The binder covered a mostly greasy surface on the target, an alpha/beta hydrolase fold domain-containing protein from Actinomycetes. The surface was built around one strand, with helices and loops on either side. The chain shown may be a single domain of the full protein.

Target sequence: MVGLAPRCACWHETAAVPAIALQLLIYPMLDDRTTLPDPELAPTAIWSYDDNITGWQALLGEHAGSESVSAYAAAARAADLSLLPPAYIDVGDLDIFRDEDLAYARRLARAGVTTEVHVHPGCPHVFDILAPNTAVSRRVIADRVRRLRGL

Starting binder, a 93-residue minibinder and the first template: GDDVVRLFFAVQFLLAILTLALLNNATPEVLDDDDDDTIRVRLRRDDGTVFEATIKRDPPFGRYKVEVYDDDDDGRVVSVEARPSIILVRVRR

Backbone model:
Amino acid sequence: MVGLAPRCACWHETAAVPAIALQLLIYPMLDDRTTLPDPELAPTAIWSYDDNITGWQALLGEHAGSESVSAYAAAARAADLSLLPPAYIDVGDLDIFRDEDLAYARRLARAGVTTEVHVHPGCPHVFDILAPNTAVSRRVIADRVRRLRGL
Amino acid sequence: GDDVVRLFFAVQFLLAILTLALLNNATPEVLDDDDDDTIRVRLRRDDGTVFEATIKRDPPFGRYKVEVYDDDDDGRVVSVEARPSIILVRVRR
Repeated sequence: MVGLAPRCACWHETAAVPAIALQLLIYPMLDDRTTLPDPELAPTAIWSYDDNITGWQALLGEHAGSESVSAYAAAARAADLSLLPPAYIDVGDLDIFRDEDLAYARRLARAGVTTEVHVHPGCPHVFDILAPNTAVSRRVIADRVRRLRGL
Repeated sequence: GDDVVRLFFAVQFLLAILTLALLNNATPEVLDDDDDDTIRVRLRRDDGTVFEATIKRDPPFGRYKVEVYDDDDDGRVVSVEARPSIILVRVRR
């Protein structure tokens, strides 16, 4: 499974394991190369570009941003997305991850992967956790529930 | 720092627990943590039945695997695995 191979690679092909039914990508952090601040997003980002650099460095150490980074860690680096399971993606439009999530959704769709994507206006990173009682947060939770129940 | 990393993993834990709870129509209760890499969760379904799940952290890669105690009478068992940003949902057929 391209883009998810490291988990599948720990896996003997003779083991009886149910197929992955859904990739659930909630404001996902996909690309360790997201380092150049967008001046329209940076001033109000809850998860800042500096936070993102720190997070990737904690996960990848000195390899962050390098040519050796695995698609297992940074899914945006996967070259072939065909054969990946259906994907659900949501992200706020004030999230620094917005652009990389939309780019990944487009790549999934072009590869023939069933893809659902939502971009929520006025929402920063982790908005549903920070403000769970807003109308948009309730709507997002309902959409995630709907998608999960359709499995 | 360490605060950013802790926040990142806390979000991944929360998303995994919420996904499991939603798939099972259940309300989760986090139980006392007996070690740094394992969290036990009790899940109460709407009909009052209870099951438990164990969330294990694999520190080198920041992934979480949720194991559900199998109960043949309760319906489907769901395996959820959270990677840095992707939650993989498997369903029993």

The target strand ran from Ala21 to Ile26. The binder's last strand lay beside it, joined by backbone hydrogen bonds from Ile87 to Leu24 and from Val89 to Ala21 and Leu22. The binder's first helix covered a second patch, which included target residues Trp47, Ile129, Val145 and Leu148. Nothing here was measured in a binding experiment: the structures and the effects of every mutation came from a structure prediction model.

### p.Ile86Leu

Ile86 sat on the binder's last strand, where its side chain rested against target Leu25. The mutation swapped one greasy side chain for another of the same size but a different shape. It was predicted to be damaging, and the template was kept. The model did not place the mutant firmly enough to read new contacts. Since greasiness was unchanged, side-chain shape probably mattered here.

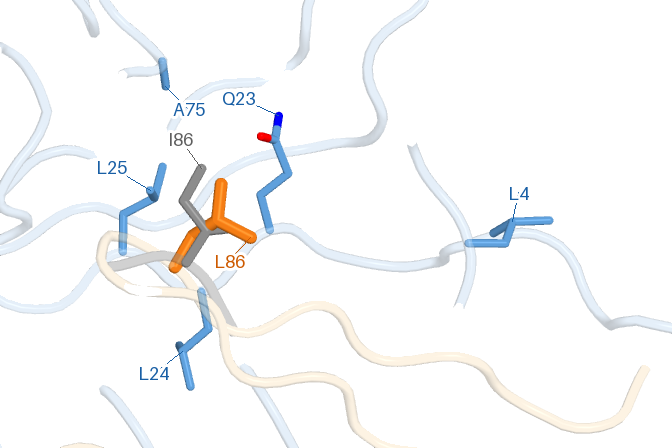
Binder p.Ile86Leu was drawn with the old side chain in gray, the new one in orange and target residues, including Leu24 and Leu25, in blue. Only one of the repeated predictions is pictured each time, with dashes for its possible hydrogen bonds; some don't hold up in repeat predictions, and the text doesn't count them.

### p.Val11Ala + p.Leu22Pro + p.Glu81Val + p.Ile87Met

On the first helix, Val11 touched target Val126 and Ile129, and Leu22 touched Val145 and Leu148. Ile87 paired with Leu24 through its backbone and also covered it with its side chain. Glu81 had no steady contact with the target. Together the four mutations gave a predicted loss, so the template stayed. No reliable new contacts were available. Proline tends to disrupt helices, which may have contributed, but no single mutation could be blamed.

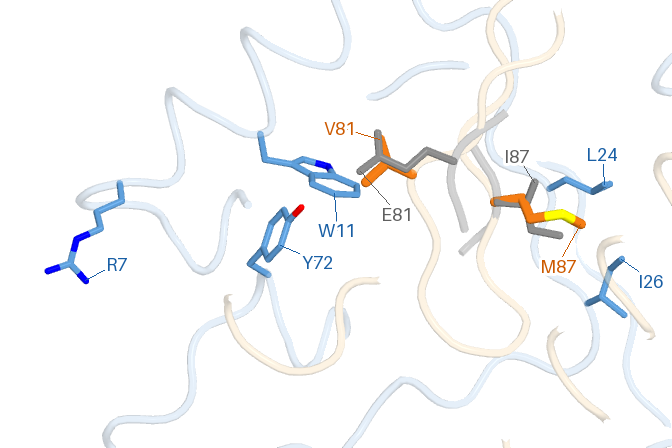
Binder p.Ile87Met and p.Glu81Val were drawn near target Trp11, Leu24, Ile26 and Tyr72.

### p.Phe8His

Phe8, on the first helix, lay against target Met29. Histidine is also aromatic, but smaller and more polar. The mutation was predicted to be tolerated, with no clear change, and the template was not replaced. His8 still touched Met29 and also reached Trp47. Keeping an aromatic ring probably preserved much of the original contact.

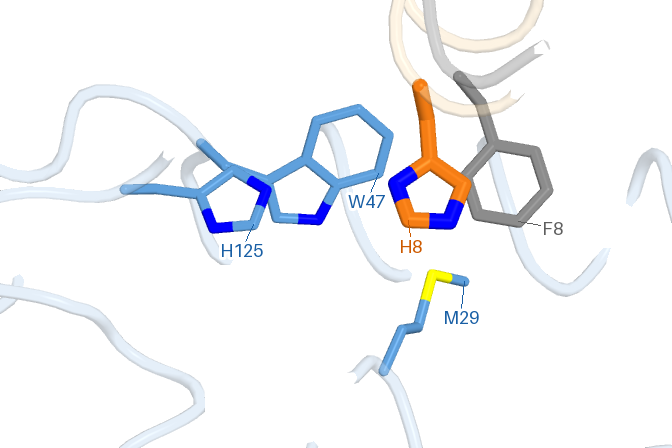
Binder p.Phe8His was drawn with target Met29, Trp47 and His125.

### p.Leu15Arg + p.Phe61Arg + p.Ile87Val + p.Leu88Glu

Leu15 on the helix touched target Ile26, and Phe61 on a neighboring strand touched Tyr72. On the last strand, Ile87 paired with Leu24 while Leu88 covered Ile20. The combined mutant was predicted to be damaging, and the template carried on. Its contacts could not be read with confidence. Three of the mutations put charges where greasy side chains had been, a likely cost beside residues such as Ile20 and Ile26, though the individual shares were unknown.

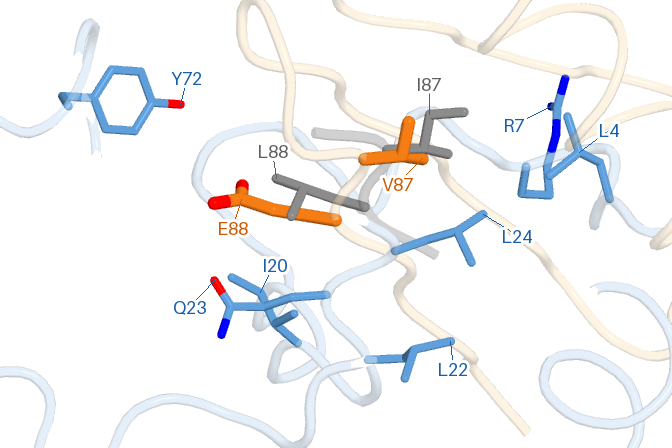
Binder p.Ile87Val and p.Leu88Glu were drawn around target Ile20, Leu22 and Leu24.

### p.Phe61Gly + p.Gly62Met + p.Arg83Leu + p.Ile87Val

Phe61 and Arg83 both lay against target Tyr72, and Ile87 again paired with Leu24. Gly62 made no steady contact. This mutant brought a large predicted loss, and the template was retained. The new arrangement was too uncertain to describe. Removing the Phe61 ring and the Arg83 charge probably weakened the grip on Tyr72, but the test did not separate the four mutations.

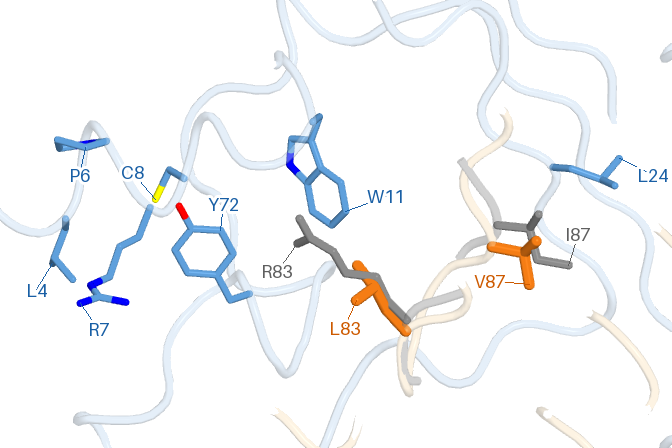
Binder p.Ile87Val and p.Arg83Leu were drawn near target Trp11, Leu24 and Tyr72.

### p.Leu18Arg + p.Glu81Asp + p.Pro84Asn + p.Ser85Gly

Neither Leu18 on the helix nor Glu81 on a strand had a steady target contact. In the loop before the last strand, Pro84 touched target Leu59. Ser85 touched Pro28 and Met29, and its side chain hydrogen-bonded to the backbone of Met29. The modelled interaction got stronger, and this mutant became the new template.

Arg18 formed a salt bridge with Asp128 and touched Ile141, although it also sat near the like-charged Arg144. Asn84 paired with Met29 through its backbone, while its side chain touched Met29 and hydrogen-bonded to the backbone of Ala73. Gly85 gained a backbone pairing with Ile26, and Asp81 still made no steady contact. The added polar contacts may explain the gain, but credit could not be divided among the mutations.

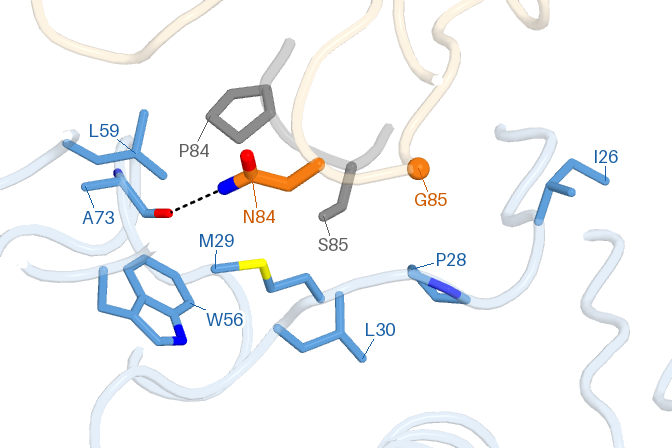
Binder p.Pro84Asn and p.Ser85Gly were drawn with target Ile26, Met29, Leu59 and Ala73.

### p.Val91Ile

Val91, near the end of the last strand, made only slight contact with target Pro18, Ala19, Ala21 and Leu151. Isoleucine was a modest enlargement of the same greasy type. The mutation was predicted to be neutral, so the template did not change. Ile91 settled more firmly against Ala21 and Leu151, and binder Val78 gained a contact with Pro18. The extra greasy contact was probably too small to matter much.

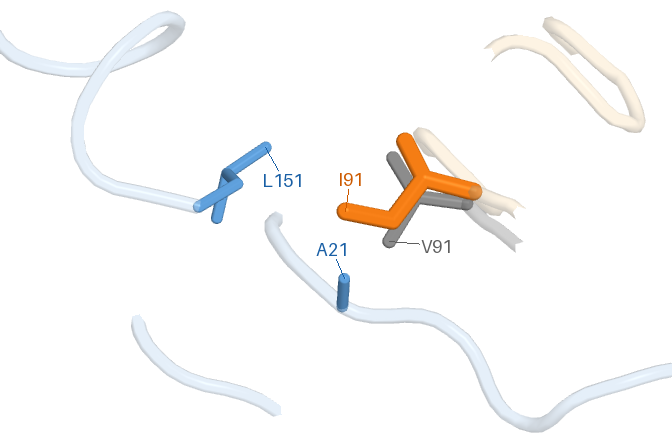
Binder p.Val91Ile was drawn beside target Ala21 and Leu151.

### p.Leu23His + p.Arg83Pro + p.Ile86Thr + p.Leu88Phe

Leu23 on the helix touched target Leu148. Arg83 lay on Tyr72 and its side chain hydrogen-bonded to that residue's backbone. Ile86 covered Leu25 and Leu30, and Leu88 covered Ile20 and Gln23. Changing all four produced a large predicted loss, and the template remained in place. The model gave no dependable view of the new contacts. Polar side chains at two greasy positions, plus the lost arginine, offered a plausible but unseparated explanation.

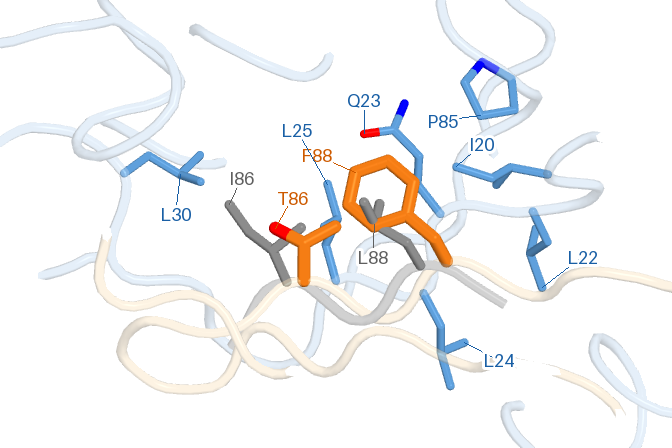
Binder p.Leu88Phe and p.Ile86Thr were drawn around target Ile20, Gln23, Leu25 and Leu30.

### p.Phe9Tyr

Phe9, on the first helix, rested on target Leu59. Tyrosine kept the ring and added a polar hydroxyl. The mutation was predicted to be tolerated, but it did not displace the template. Tyr9 kept only a faint contact with Leu59. A hydroxyl gains little from a greasy neighbor, and the small effect suggested that this contact carried little weight.

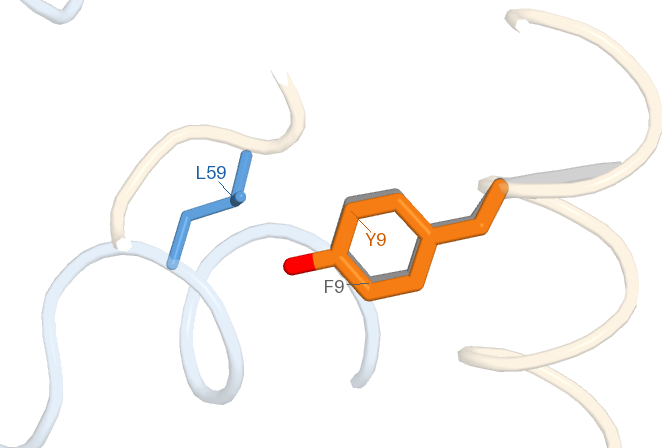
Binder p.Phe9Tyr was drawn with target Leu59.

### p.Leu22Val

Leu22, further along the same helix, touched target Val145 and Leu148. Valine was greasy too, but smaller. This single mutation was predicted to be advantageous, and the mutant became the template. Val22 touched the same two residues. Elsewhere, Val11 regained a contact with Ile129, while Arg18 lost its contact with Ile141. The smaller side chain may have fitted better, but the contacts did not fully explain the gain.

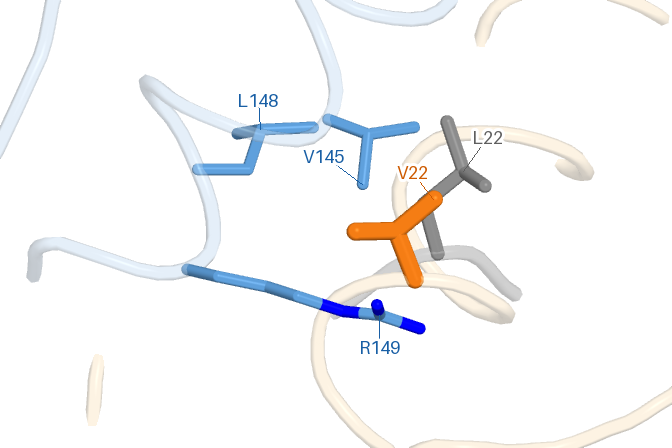
Binder p.Leu22Val was drawn with target Val145, Leu148 and Arg149.

### p.Val89Ile

Val89, on the last strand, paired through its backbone with target Ala21 and Leu22, and its side chain touched Leu151. The slightly larger isoleucine made no clear predicted difference, so the template stood. Both backbone pairings survived. The side chain touched Leu22 instead of Leu151, and binder Val91 also lost Leu151. One greasy contact had probably been traded for another.

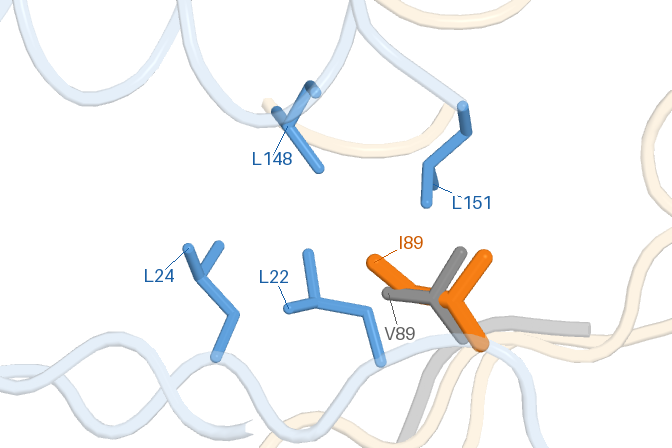
Binder p.Val89Ile was drawn near target Leu22, Leu148 and Leu151.

### p.Arg18Glu + p.Asp35Val

Arg18 held its salt bridge to target Asp128 while sitting near Arg144. Asp35, in a binder loop, had no steady contact. The pair was predicted to be tolerated, and the template was left as it was. Glu18 had no steady contact, and neither did Val35. Losing the attraction to Asp128 may have been offset by losing the repulsion from Arg144, but the paired test left this open.

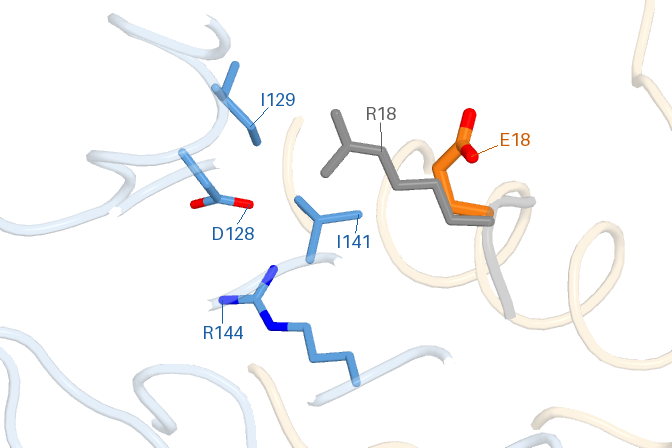
Binder p.Arg18Glu was drawn among target Asp128, Ile141 and Arg144.

### p.Phe8His + p.Arg63Val

Here Phe8 touched target Met29 and Trp47, and Arg63, on a strand, only grazed Tyr72. The double mutant showed a predicted gain and became the template. His8 kept Trp47 but not Met29, and Val63 had no steady contact.

Nearby, Phe61 gained Leu59 and Arg92 gained Pro18. Arg83 and Asn84 lost their side-chain hydrogen bonds to the backbones of Tyr72 and Ala73, and Val91 lost Leu151. With contacts both won and lost, the cause stayed unclear. Histidine alone had been neutral in the starting design, and valine at 63 was never tested alone.

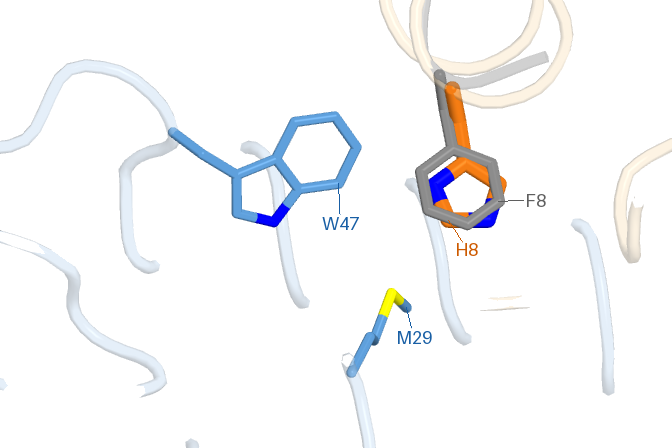
Binder p.Phe8His was drawn with target Met29 and Trp47.

### p.Leu15Tyr

Leu15, on the helix, still covered target Ile26. Tyrosine was larger and carried a hydroxyl. The modelled interaction got weaker, and the template was kept. Yet Tyr15 touched both Ile26 and Tyr27 and hydrogen-bonded to Tyr27. Val5 and Phe61 gained contacts with Ala58 and Tyr72, and Arg83 regained its hydrogen bond to the backbone of Tyr72, while Arg92 lost Pro18. The contacts did not explain the loss; a bulkier, more polar side chain may simply have suited this greasy spot poorly.

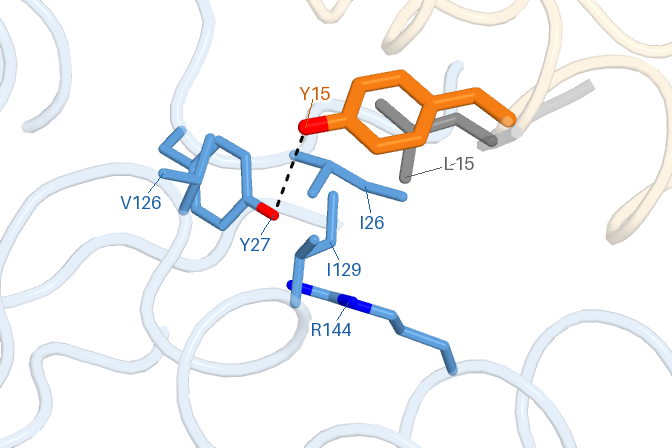
Binder p.Leu15Tyr was drawn with target Ile26, Tyr27 and Ile129.

### p.Ile86Thr + p.Arg90Val

Ile86 covered target Leu25 and Leu30. Arg90 touched Val17, Pro18 and Ile20, and its side chain hydrogen-bonded to the backbone of Pro18. Together the mutations caused a large predicted loss, and the template held. Thr86 kept only Leu25. Val90 touched Trp11, Pro18 and Ile20, but valine's side chain could not hydrogen-bond to Pro18.

The whole binder also shifted: Val77 and Ser79 met Trp11 and Arg83 met Leu59, while contacts from Val4 to Thr54, Asn25 to Arg149 and Asn84 to Met29 disappeared. Lost greasy cover and a lost hydrogen bond were likely factors, in unknown proportions.

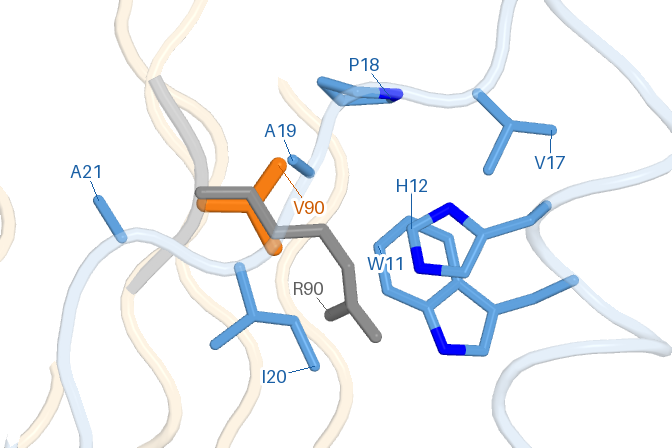
Binder p.Arg90Val was drawn near target Trp11, Val17, Pro18 and Ile20.

### The final design

The last template was the best design overall, with a large predicted gain over the start. It carried p.Phe8His + p.Leu18Arg + p.Leu22Val + p.Arg63Val + p.Glu81Asp + p.Pro84Asn + p.Ser85Gly.

Final binder: GDDVVRLHFAVQFLLAIRTLAVLNNATPEVLDDDDDDTIRVRLRRDDGTVFEATIKRDPPFGVYKVEVYDDDDDGRVVSVDARNGIILVRVRR

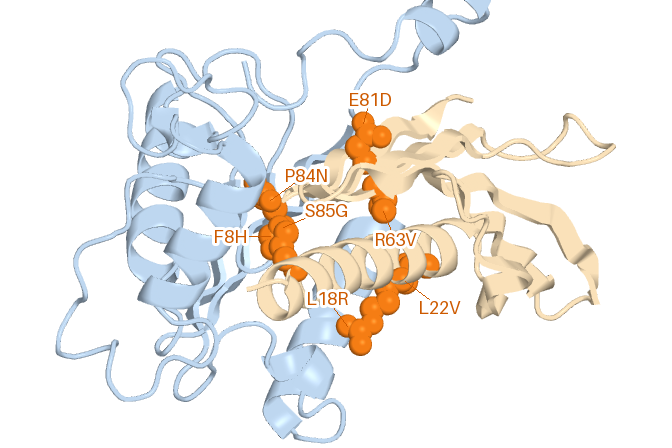
The whole final complex was drawn with the target in pale blue, the binder in pale orange and the side chains that differed from the start as orange spheres.

### What this target wanted from a binder

The predictions favored a greasy last strand paired with target residues Ala21 to Ile26. Position 86 favored isoleucine: leucine alone was damaging, and threonine appeared only in mutants with large losses. Ile87 and Leu88 were best left alone, though their replacements were tested only in combinations. Position 89 accepted valine or isoleucine. Arg90 appeared worth keeping for its contact with Pro18, with the caveat that its replacement was tested alongside Ile86Thr.

On the helix, the predictions favored leucine at 15, where tyrosine alone was damaging and arginine appeared in a damaging combination. Valine suited position 22, facing Val145 and Leu148. Position 8 accepted phenylalanine or histidine. Arg18 could reach Asp128, but the value of that salt bridge remained uncertain.

In the loop, Asn84 and Gly85 came with a gain and added backbone pairing to Met29 and Ile26, though neither was tested alone. Phe61 and Arg83, near Leu59 and Tyr72, were also safer kept, again on combined evidence. Above all, the predictions advised against placing charged or polar side chains on the greasy center, or altering several contact positions at once.